The target is a DUF4177 domain-containing protein from Couchioplanes caeruleus.

Target sequence: MTAPRPPRWFSAEDIVHGRVSLAGYPFRYIWINATPSSGFRVTVASGSTVAAMVDMVFTAAEMLEAEGWQVVNFEQDGKVAYLRRPA

Starting minibinder sequence: NSLNAANGGRPWEVLGRKDANGVWQILKILPAGTEEARRAEPDEYDPESIRAFVARLSPEQLAEFRRRLEEDLKAMGVTNVDIDAIDRVQ

Structure prediction before any mutation:
């Protein structure tokens, strides 16, 4: 039985809250966004949802950079980050 | 504006969870910034919070809230939401 191919996408929220570890992760390119994986909390009609999403992505990216990843591109005005880990 | 006025100037906080079928279920709707909202987790269905919320809104306000909630959830990539459940809790 072959092991399933690990995902390339991760929720920034899962990274920020320590639910996901990339220790031993086999690939050198991933992407992240602010989409929740299992539960959400949203403040409606506040005008702040986009800013909160971008802050989450940036926070996760900073945490991953501390672990040796490099942001190689942002898309969607900061809502999506693409990261590479050098060999 | 009129949504926050119905809540004493506070916005509303919605908590949801993906069920076993991959559908996002709305579990709680609470006034943001309250201790109740801060303690809340997306763990259990709380129909009383949703009923209390609906009771404070006119039909026009509820339609606007639903539209803004759908907009925010879509922006977050949260799709396949049983949003009509808000109307069924009564």
């Amino acid at each position: 039985m072959t092991a399933p191919r690990p995902p390339r996408w991760f929720s920034a929220e899962d990274i920020v809250h320590g639910r996901v570890s990339l220790a031993g992760y086999p690939f050198r390119y991933i992407w992240i966004n602010a989409t929740p994986s299992s539960g959400f909390r949203v403040t409606v009609a506040s005008g702040s949802t986009v800013a909160a999403m971008v802050d989450m992505v940036f926070t996760a990216a900073e945490m991953l950079e501390a672990e040796g990843w490099q942001v190689v591109n942002f898309e969607q005005d900061g809502k999506v980050a693409y990261l590479r880990r050098p060999a | 504006n009129s949504l926050n006025a119905a809540n004493g100037g506070r916005p509303w906080e919605v908590l949801g969870r993906k069920d076993a079928n991959g559908v996002w279920q709305i579990l709680k709707i609470l006034p943001a910034g309250t201790e109740e909202a801060r303690r809340a987790e997306p763990d259990e269905y709380d129909p009383e919070s949703i009923r209390a919320f609906v009771a404070r809104l006119s039909p026009e306000q509820l339609a606007e809230f639903r539209r803004r909630l759908e907009e925010d959830l879509k922006a977050m990539g949260v799709t396949n939401v049983d949003i009509d459940a808000i109307d069924r809790v009564q």

None of these binders has been made or assayed, so every structure and every effect on binding is a prediction.

The first variant combines F65L and R68M in the binder's third helix, and predicted binding is unchanged from the starting design. Leucine rests against target V44 as phenylalanine did, and methionine takes over the arginine's contact with target A45. Binder V14 also picks up V44. Both target side chains are small and nonpolar, which may be why a smaller hydrophobe and an uncharged chain serve equally well. The starting design remains the current lead.

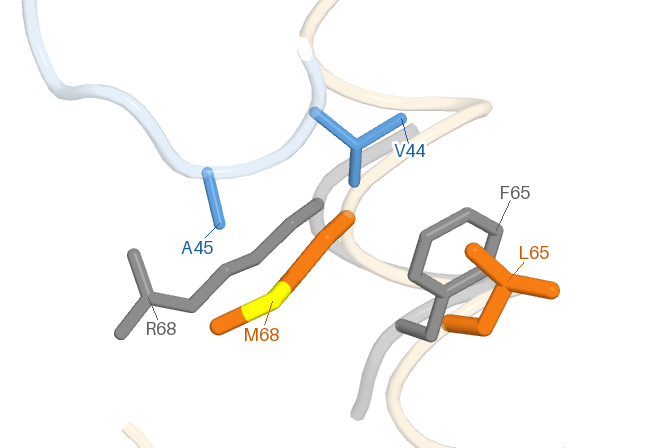
R68M and F65L beside target V44 and A45, with old side chains in gray, new ones in orange and target residues in blue. In every panel, a dashed line is a polar contact in that particular model; only those that persist from model to model count as bonds in the text.

With R68K and V78A, predicted affinity decreases. Lysine keeps the contact with target A45, and binder N1 gains a hydrogen bond to that residue's backbone. V78, in the loop after the third helix, lay against target P36 and F40, whereas alanine makes no lasting contact. Losing that hydrophobic cover is the likelier cause, though the edits are not separated here. Neither is kept.

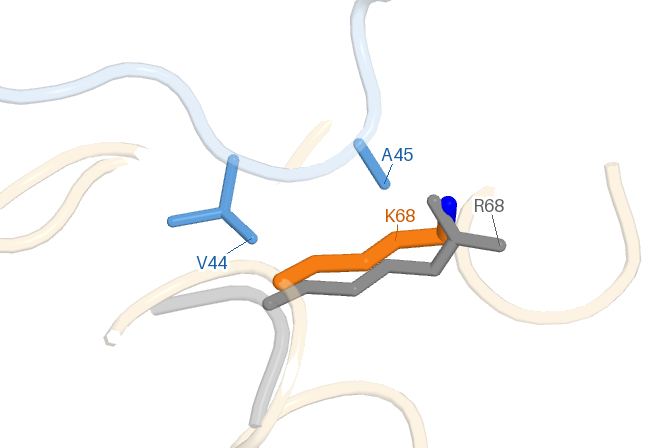
R68K near target V44 and A45.

Pairing L3Y with E13Q leaves predicted binding where it was. Position 3, in the binder's N-terminal loop, only grazes target A45 as leucine, and V44 and A45 as tyrosine. On the first strand, E13 forms a salt bridge with target R41 and a hydrogen bond to T43. Glutamine gives up both but hydrogen-bonds to R41 and still lies along it, so a neutral polar partner seems adequate in this pairing. The current lead stands.

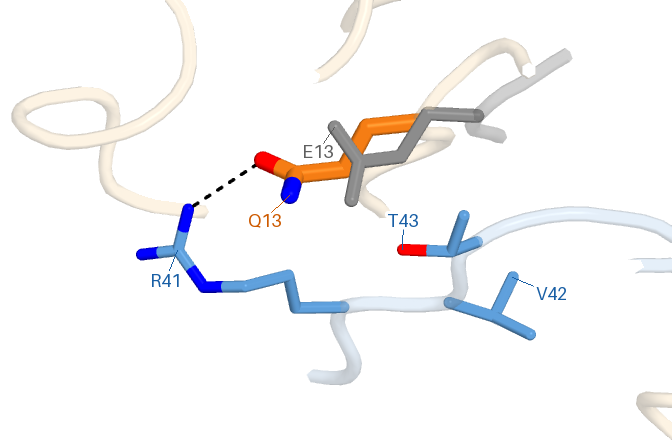
E13Q with target R41, V42 and T43.

The variant carrying G16I and M76V comes out far behind in the prediction and is dropped. It cannot be placed reliably on the target, so there are no new contacts to read. In the current lead, G16 pairs backbone to backbone with target F40. M76, on the third helix, reaches target P36, V42, T49 and M53, and its backbone hydrogen-bonds to T35. Isoleucine may crowd the strand pairing, while valine is short for that pocket and less suited to a helix. Either or both could be responsible.

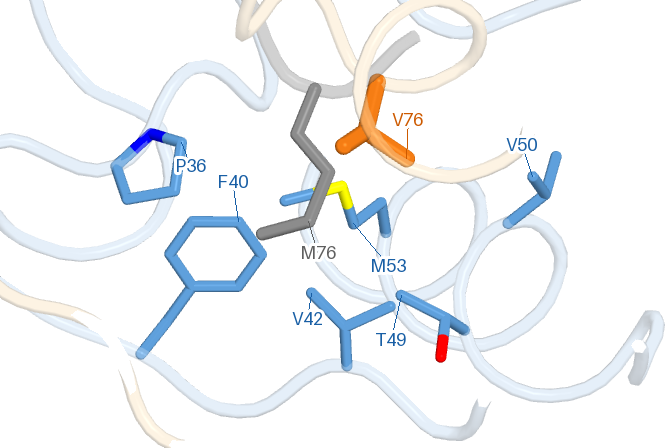
M76V among target P36, F40, V42, T49, V50 and M53.

L69F makes no real difference to predicted affinity. The leucine, on the third helix, touches target V44, and the larger ring extends to F40 and V42 as well. Binder D72 also gains a hydrogen bond to the backbone of target A45. There appears to be room for an aromatic group here, but the wider contact brings no net benefit, and the current lead keeps its leucine.

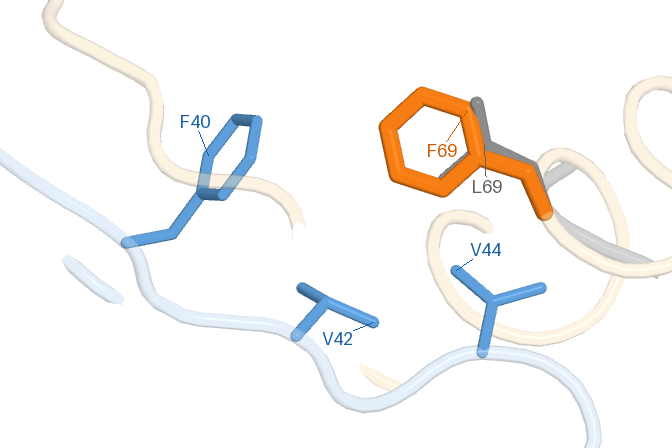
L69F next to target F40, V42 and V44.

Predicted binding is also unchanged by R17K, which is not adopted. Both side chains, on the binder's first strand, merely brush target S38 and G39. Exchanging one long, positive residue for another at so marginal a contact would be expected to matter little.

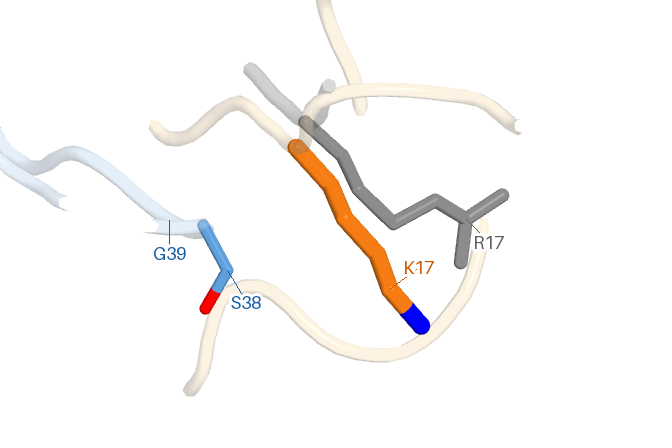
R17K near target S38 and G39.

L15I together with R38K finishes level with the current lead in the prediction. Isoleucine on the first strand lies against target R41 as leucine did, presumably along the nonpolar stem of the arginine. Binder position 38, in the first helix, only skims R41 with either side chain. Both edits preserve the chemistry and the contacts, and neither is carried forward.

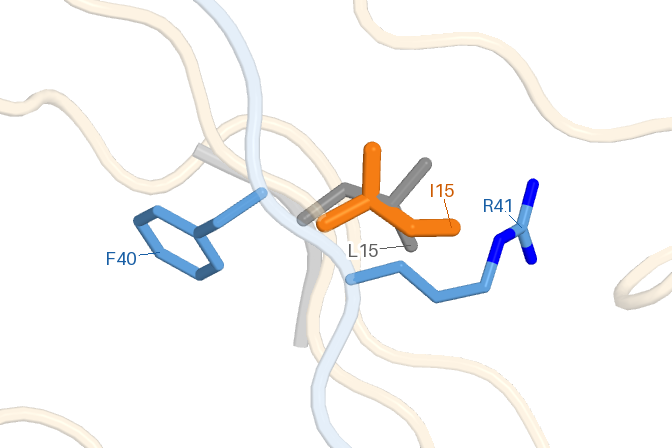
L15I beside target F40 and R41.

V78I is neither a better nor a poorer predicted binder, so valine stays. Isoleucine covers the same target residues, P36 and F40. Set beside the earlier alanine variant, this suggests that the position needs enough hydrophobic bulk to reach both rings, and that an extra carbon adds little.

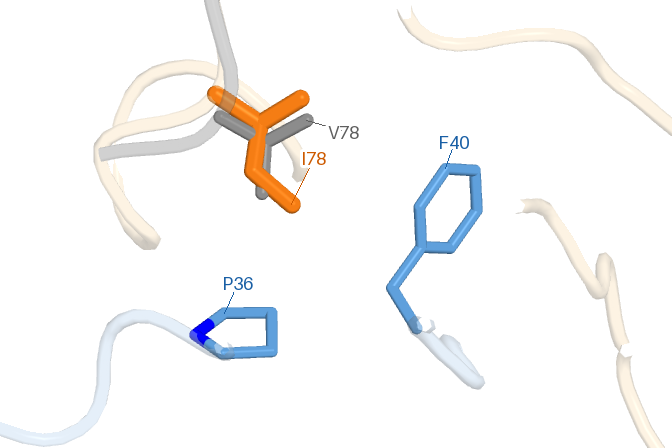
V78I against target P36 and F40.

Predicted affinity decreases sharply with K18H, and the edit is discarded. K18, on the first strand, forms a backbone hydrogen bond with target S38, while the histidine variant yields no trustworthy bound arrangement. Histidine could in principle make the same backbone bond, so the contacts do not explain the loss. Its shorter, stiffer and mostly neutral side chain may disturb this end of the strand.

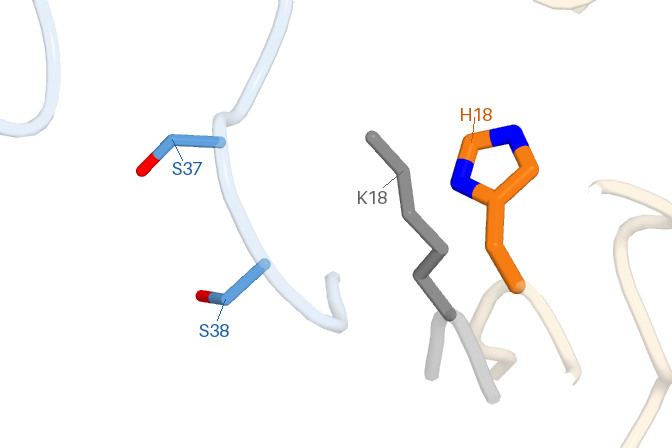
K18H near target S37 and S38.

The next variant, E13D with V14L, has about the same predicted affinity as the current lead. Aspartate retains the salt bridge with target R41 and the hydrogen bond to T43, but no longer lies along the arginine. Leucine keeps the backbone pairing with target V42 and the contact with F40, and adds side-chain contact with V42. Elsewhere, binder D72 bonds to the backbone of target A45 and binder M76 meets F40. The strand pairing seems to tolerate these modest size changes, and neither is kept.

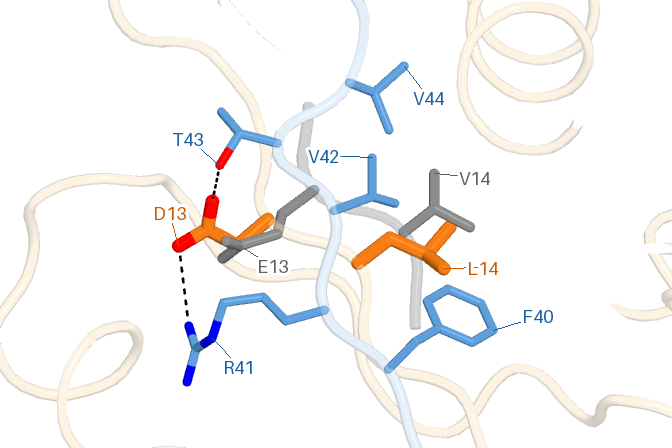
V14L and E13D along the target stretch from F40 to V44.

With M76Y, predicted binding is improved. Like methionine, tyrosine contacts target V42, T49 and M53 and keeps the backbone hydrogen bond to T35, but it reaches A34 in place of P36. Binder P11 gains contact with target S46, while binder D72 stops resting on V42 and T49. A broad, rigid ring plausibly fills this largely nonpolar space between the target's strand and helix better than a flexible chain does. This variant becomes the current lead.

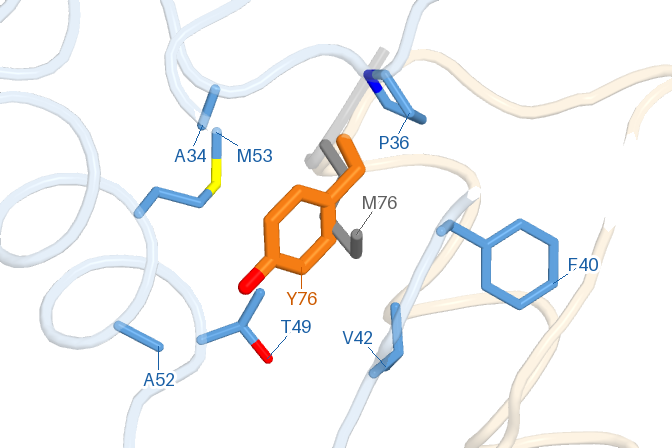
M76Y surrounded by target A34, P36, F40, V42, T49, A52 and M53.

Adding N4F leaves predicted affinity essentially unchanged. The asparagine, in the N-terminal loop, only grazes target V44 and A45, whereas phenylalanine settles against both and against S46. Binder P11 shifts from target S46 to A45, and binder R68 gains a hydrogen bond to the A45 backbone, but binder V14 loses target F40. The gains and losses may cancel, and the edit is not taken up here.

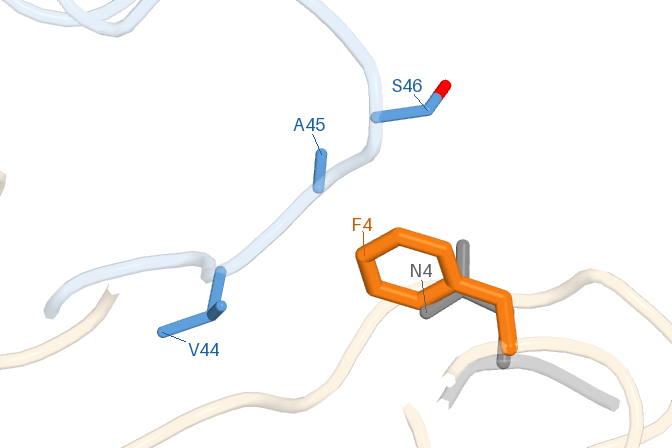
N4F beside target V44, A45 and S46.

Q25R ties with the current lead in the prediction and is set aside. Neither residue at this position on the binder's second strand holds a contact with the target, so the added charge has no evident partner there. The neighboring binder W24 loses its contact with target S37, at no apparent cost.

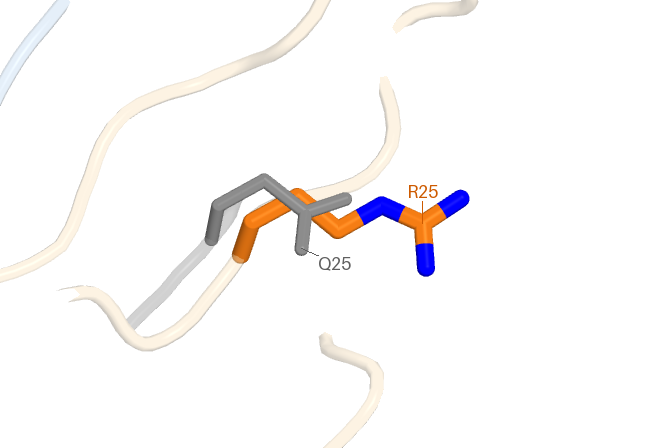
Q25R, with no target residue close enough to be drawn.

R68K combined with A75L gives a better predicted binder. Alanine 75, on the third helix, scarcely reaches target T49 and M53, while leucine sits firmly on T49, and binder D72 regains contact with that threonine. Lysine 68 only brushes target V44 and A45, where arginine rested on A45. Added nonpolar cover on the target's helix is a plausible source of the gain, but neither edit is tested alone. Both enter the current lead.

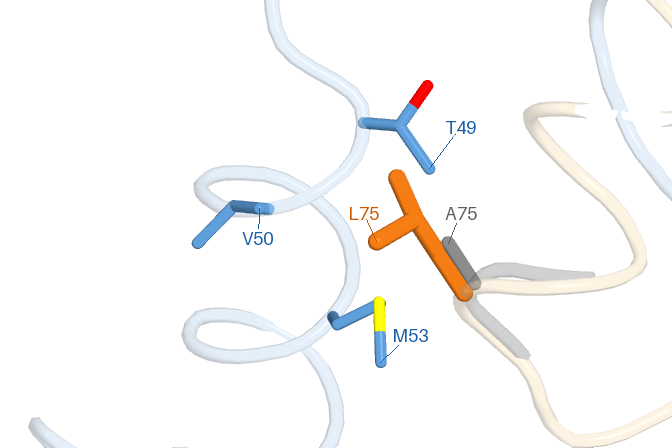
A75L facing target T49, V50 and M53.

The variant with L3P and N4F comes out ahead in the prediction and becomes the current lead. Proline gives up the leucine's faint contact with target A45. Phenylalanine trades the hydrogen bond that N4 makes to the A45 backbone in the preceding lead for contact with target V44, A45 and S46. Binder K68 now hydrogen-bonds to the backbone of target A45 and G47, and binder P11 moves from S46 to A45. Binder E13 no longer lies along target R41, and binder L69 leaves V44. Since N4F alone was neutral on an earlier lead, its value may depend on proline stiffening the loop or on the changes at 68 and 75.

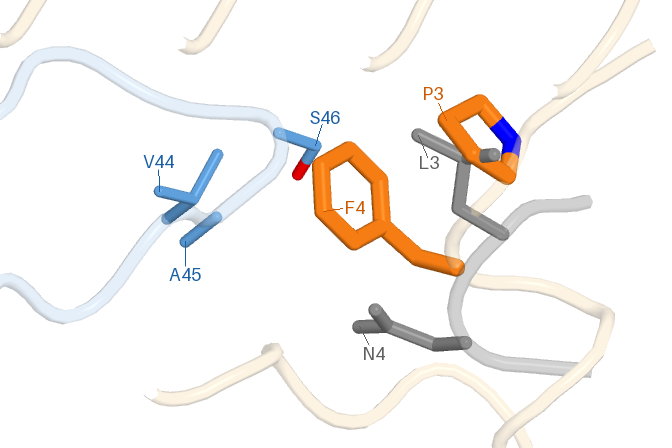
N4F and L3P near target V44, A45 and S46.

Predicted binding is greatly reduced by W24Y with D72F, and both are dropped. Tryptophan, on the second strand, spans the target from P36 through F40, while tyrosine retains only F40. Aspartate 72 touches target T49, and phenylalanine spreads over V42 through A45, S48 and T49. Binder K68 loses its bond to the target A45 backbone and engages S46 instead. Despite the new contacts, uncovering the target's loop or wedging a ring beside its strand could account for the loss, and this variant cannot tell them apart.

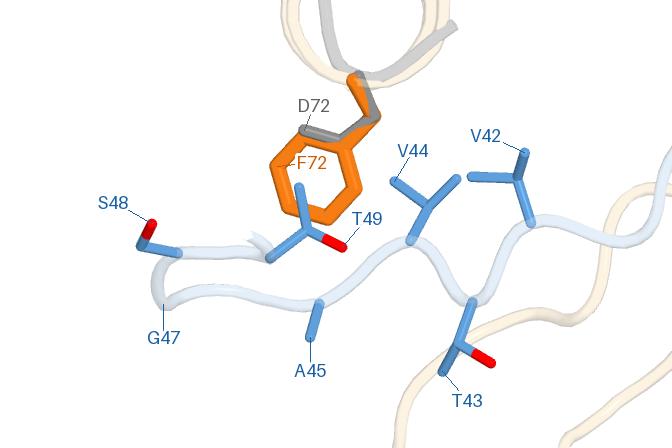
D72F among target V42, T43, V44, A45, G47, S48 and T49.

P11T with K68N is a poorer predicted binder, and the current lead is retained. Threonine keeps the proline's contact with target T43 but not A45. Asparagine touches target A45, yet lacks the lysine's contact with V44 and its hydrogen bonds to the A45 and G47 backbone, probably because it is too short. Binder E13, V14 and L69 regain contact with target R41, F40 and V44, respectively. However, binder F4 loses target S46, L75 loses M53, and Y76 loses a hydrogen bond to T49. The grip on the target's loop and helix seems to loosen, through either edit or both.

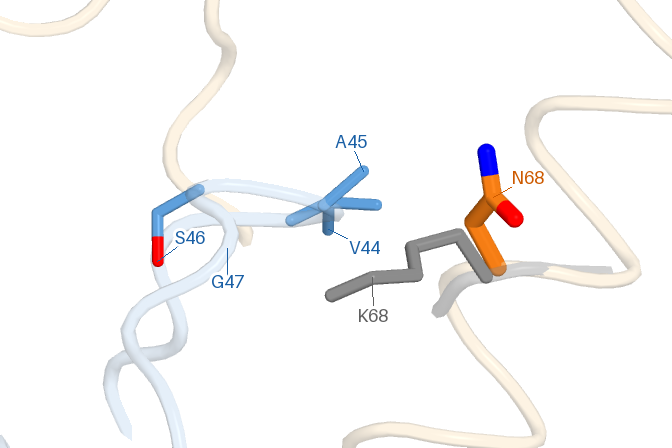
K68N near target V44, A45, S46 and G47.

The best design overall carries L3P, N4F, R68K, A75L and M76Y. Its modelled interface is confident, and it comes out far ahead of the starting design in the prediction.

Final sequence: NSPFAANGGRPWEVLGRKDANGVWQILKILPAGTEEARRAEPDEYDPESIRAFVARLSPEQLAEFRRKLEEDLKLYGVTNVDIDAIDRVQ

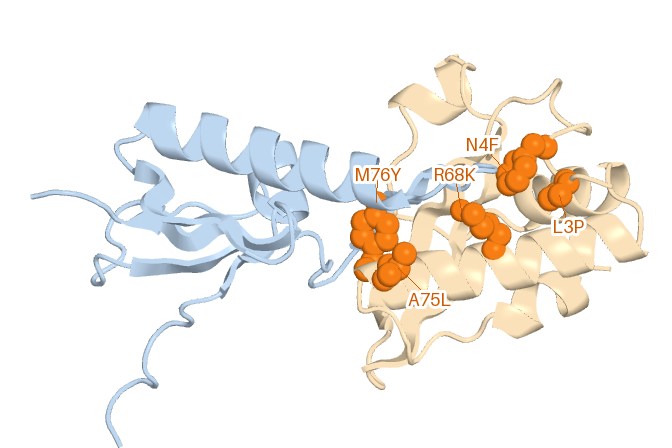
The whole final complex, with the target in pale blue, the binder in pale orange and the side chains that differ from the start as orange spheres.

The predictions favor a binder that pairs a strand with the target's S38 to V44 segment, through the backbone of binder positions 12, 14, 16 and 18. Along that strand they favor keeping G16 and K18, with an acidic or polar residue at 13 and an aliphatic one at 15 facing target R41. Around target P36 and F40, they favor the broad ring of W24 and valine or isoleucine at 78.

The gains come at the target's helix and the loop before it. Tyrosine at binder position 76, against target V42, T49 and M53, is the only edit that improves predicted binding by itself. Leucine at 75 over target T49, lysine at 68 reaching the A45 and G47 backbone, and phenylalanine at 4 over V44 to S46, preceded by proline, are favored in combination.

The clearest edit to avoid is histidine at binder position 18. Bulk at 16 or 72, smaller side chains at 24, 68, 76 or 78, and replacing P11 are also suspect, though each appears only in a losing pair. Extra contact alone, as with phenylalanine at 69, does not guarantee higher predicted affinity.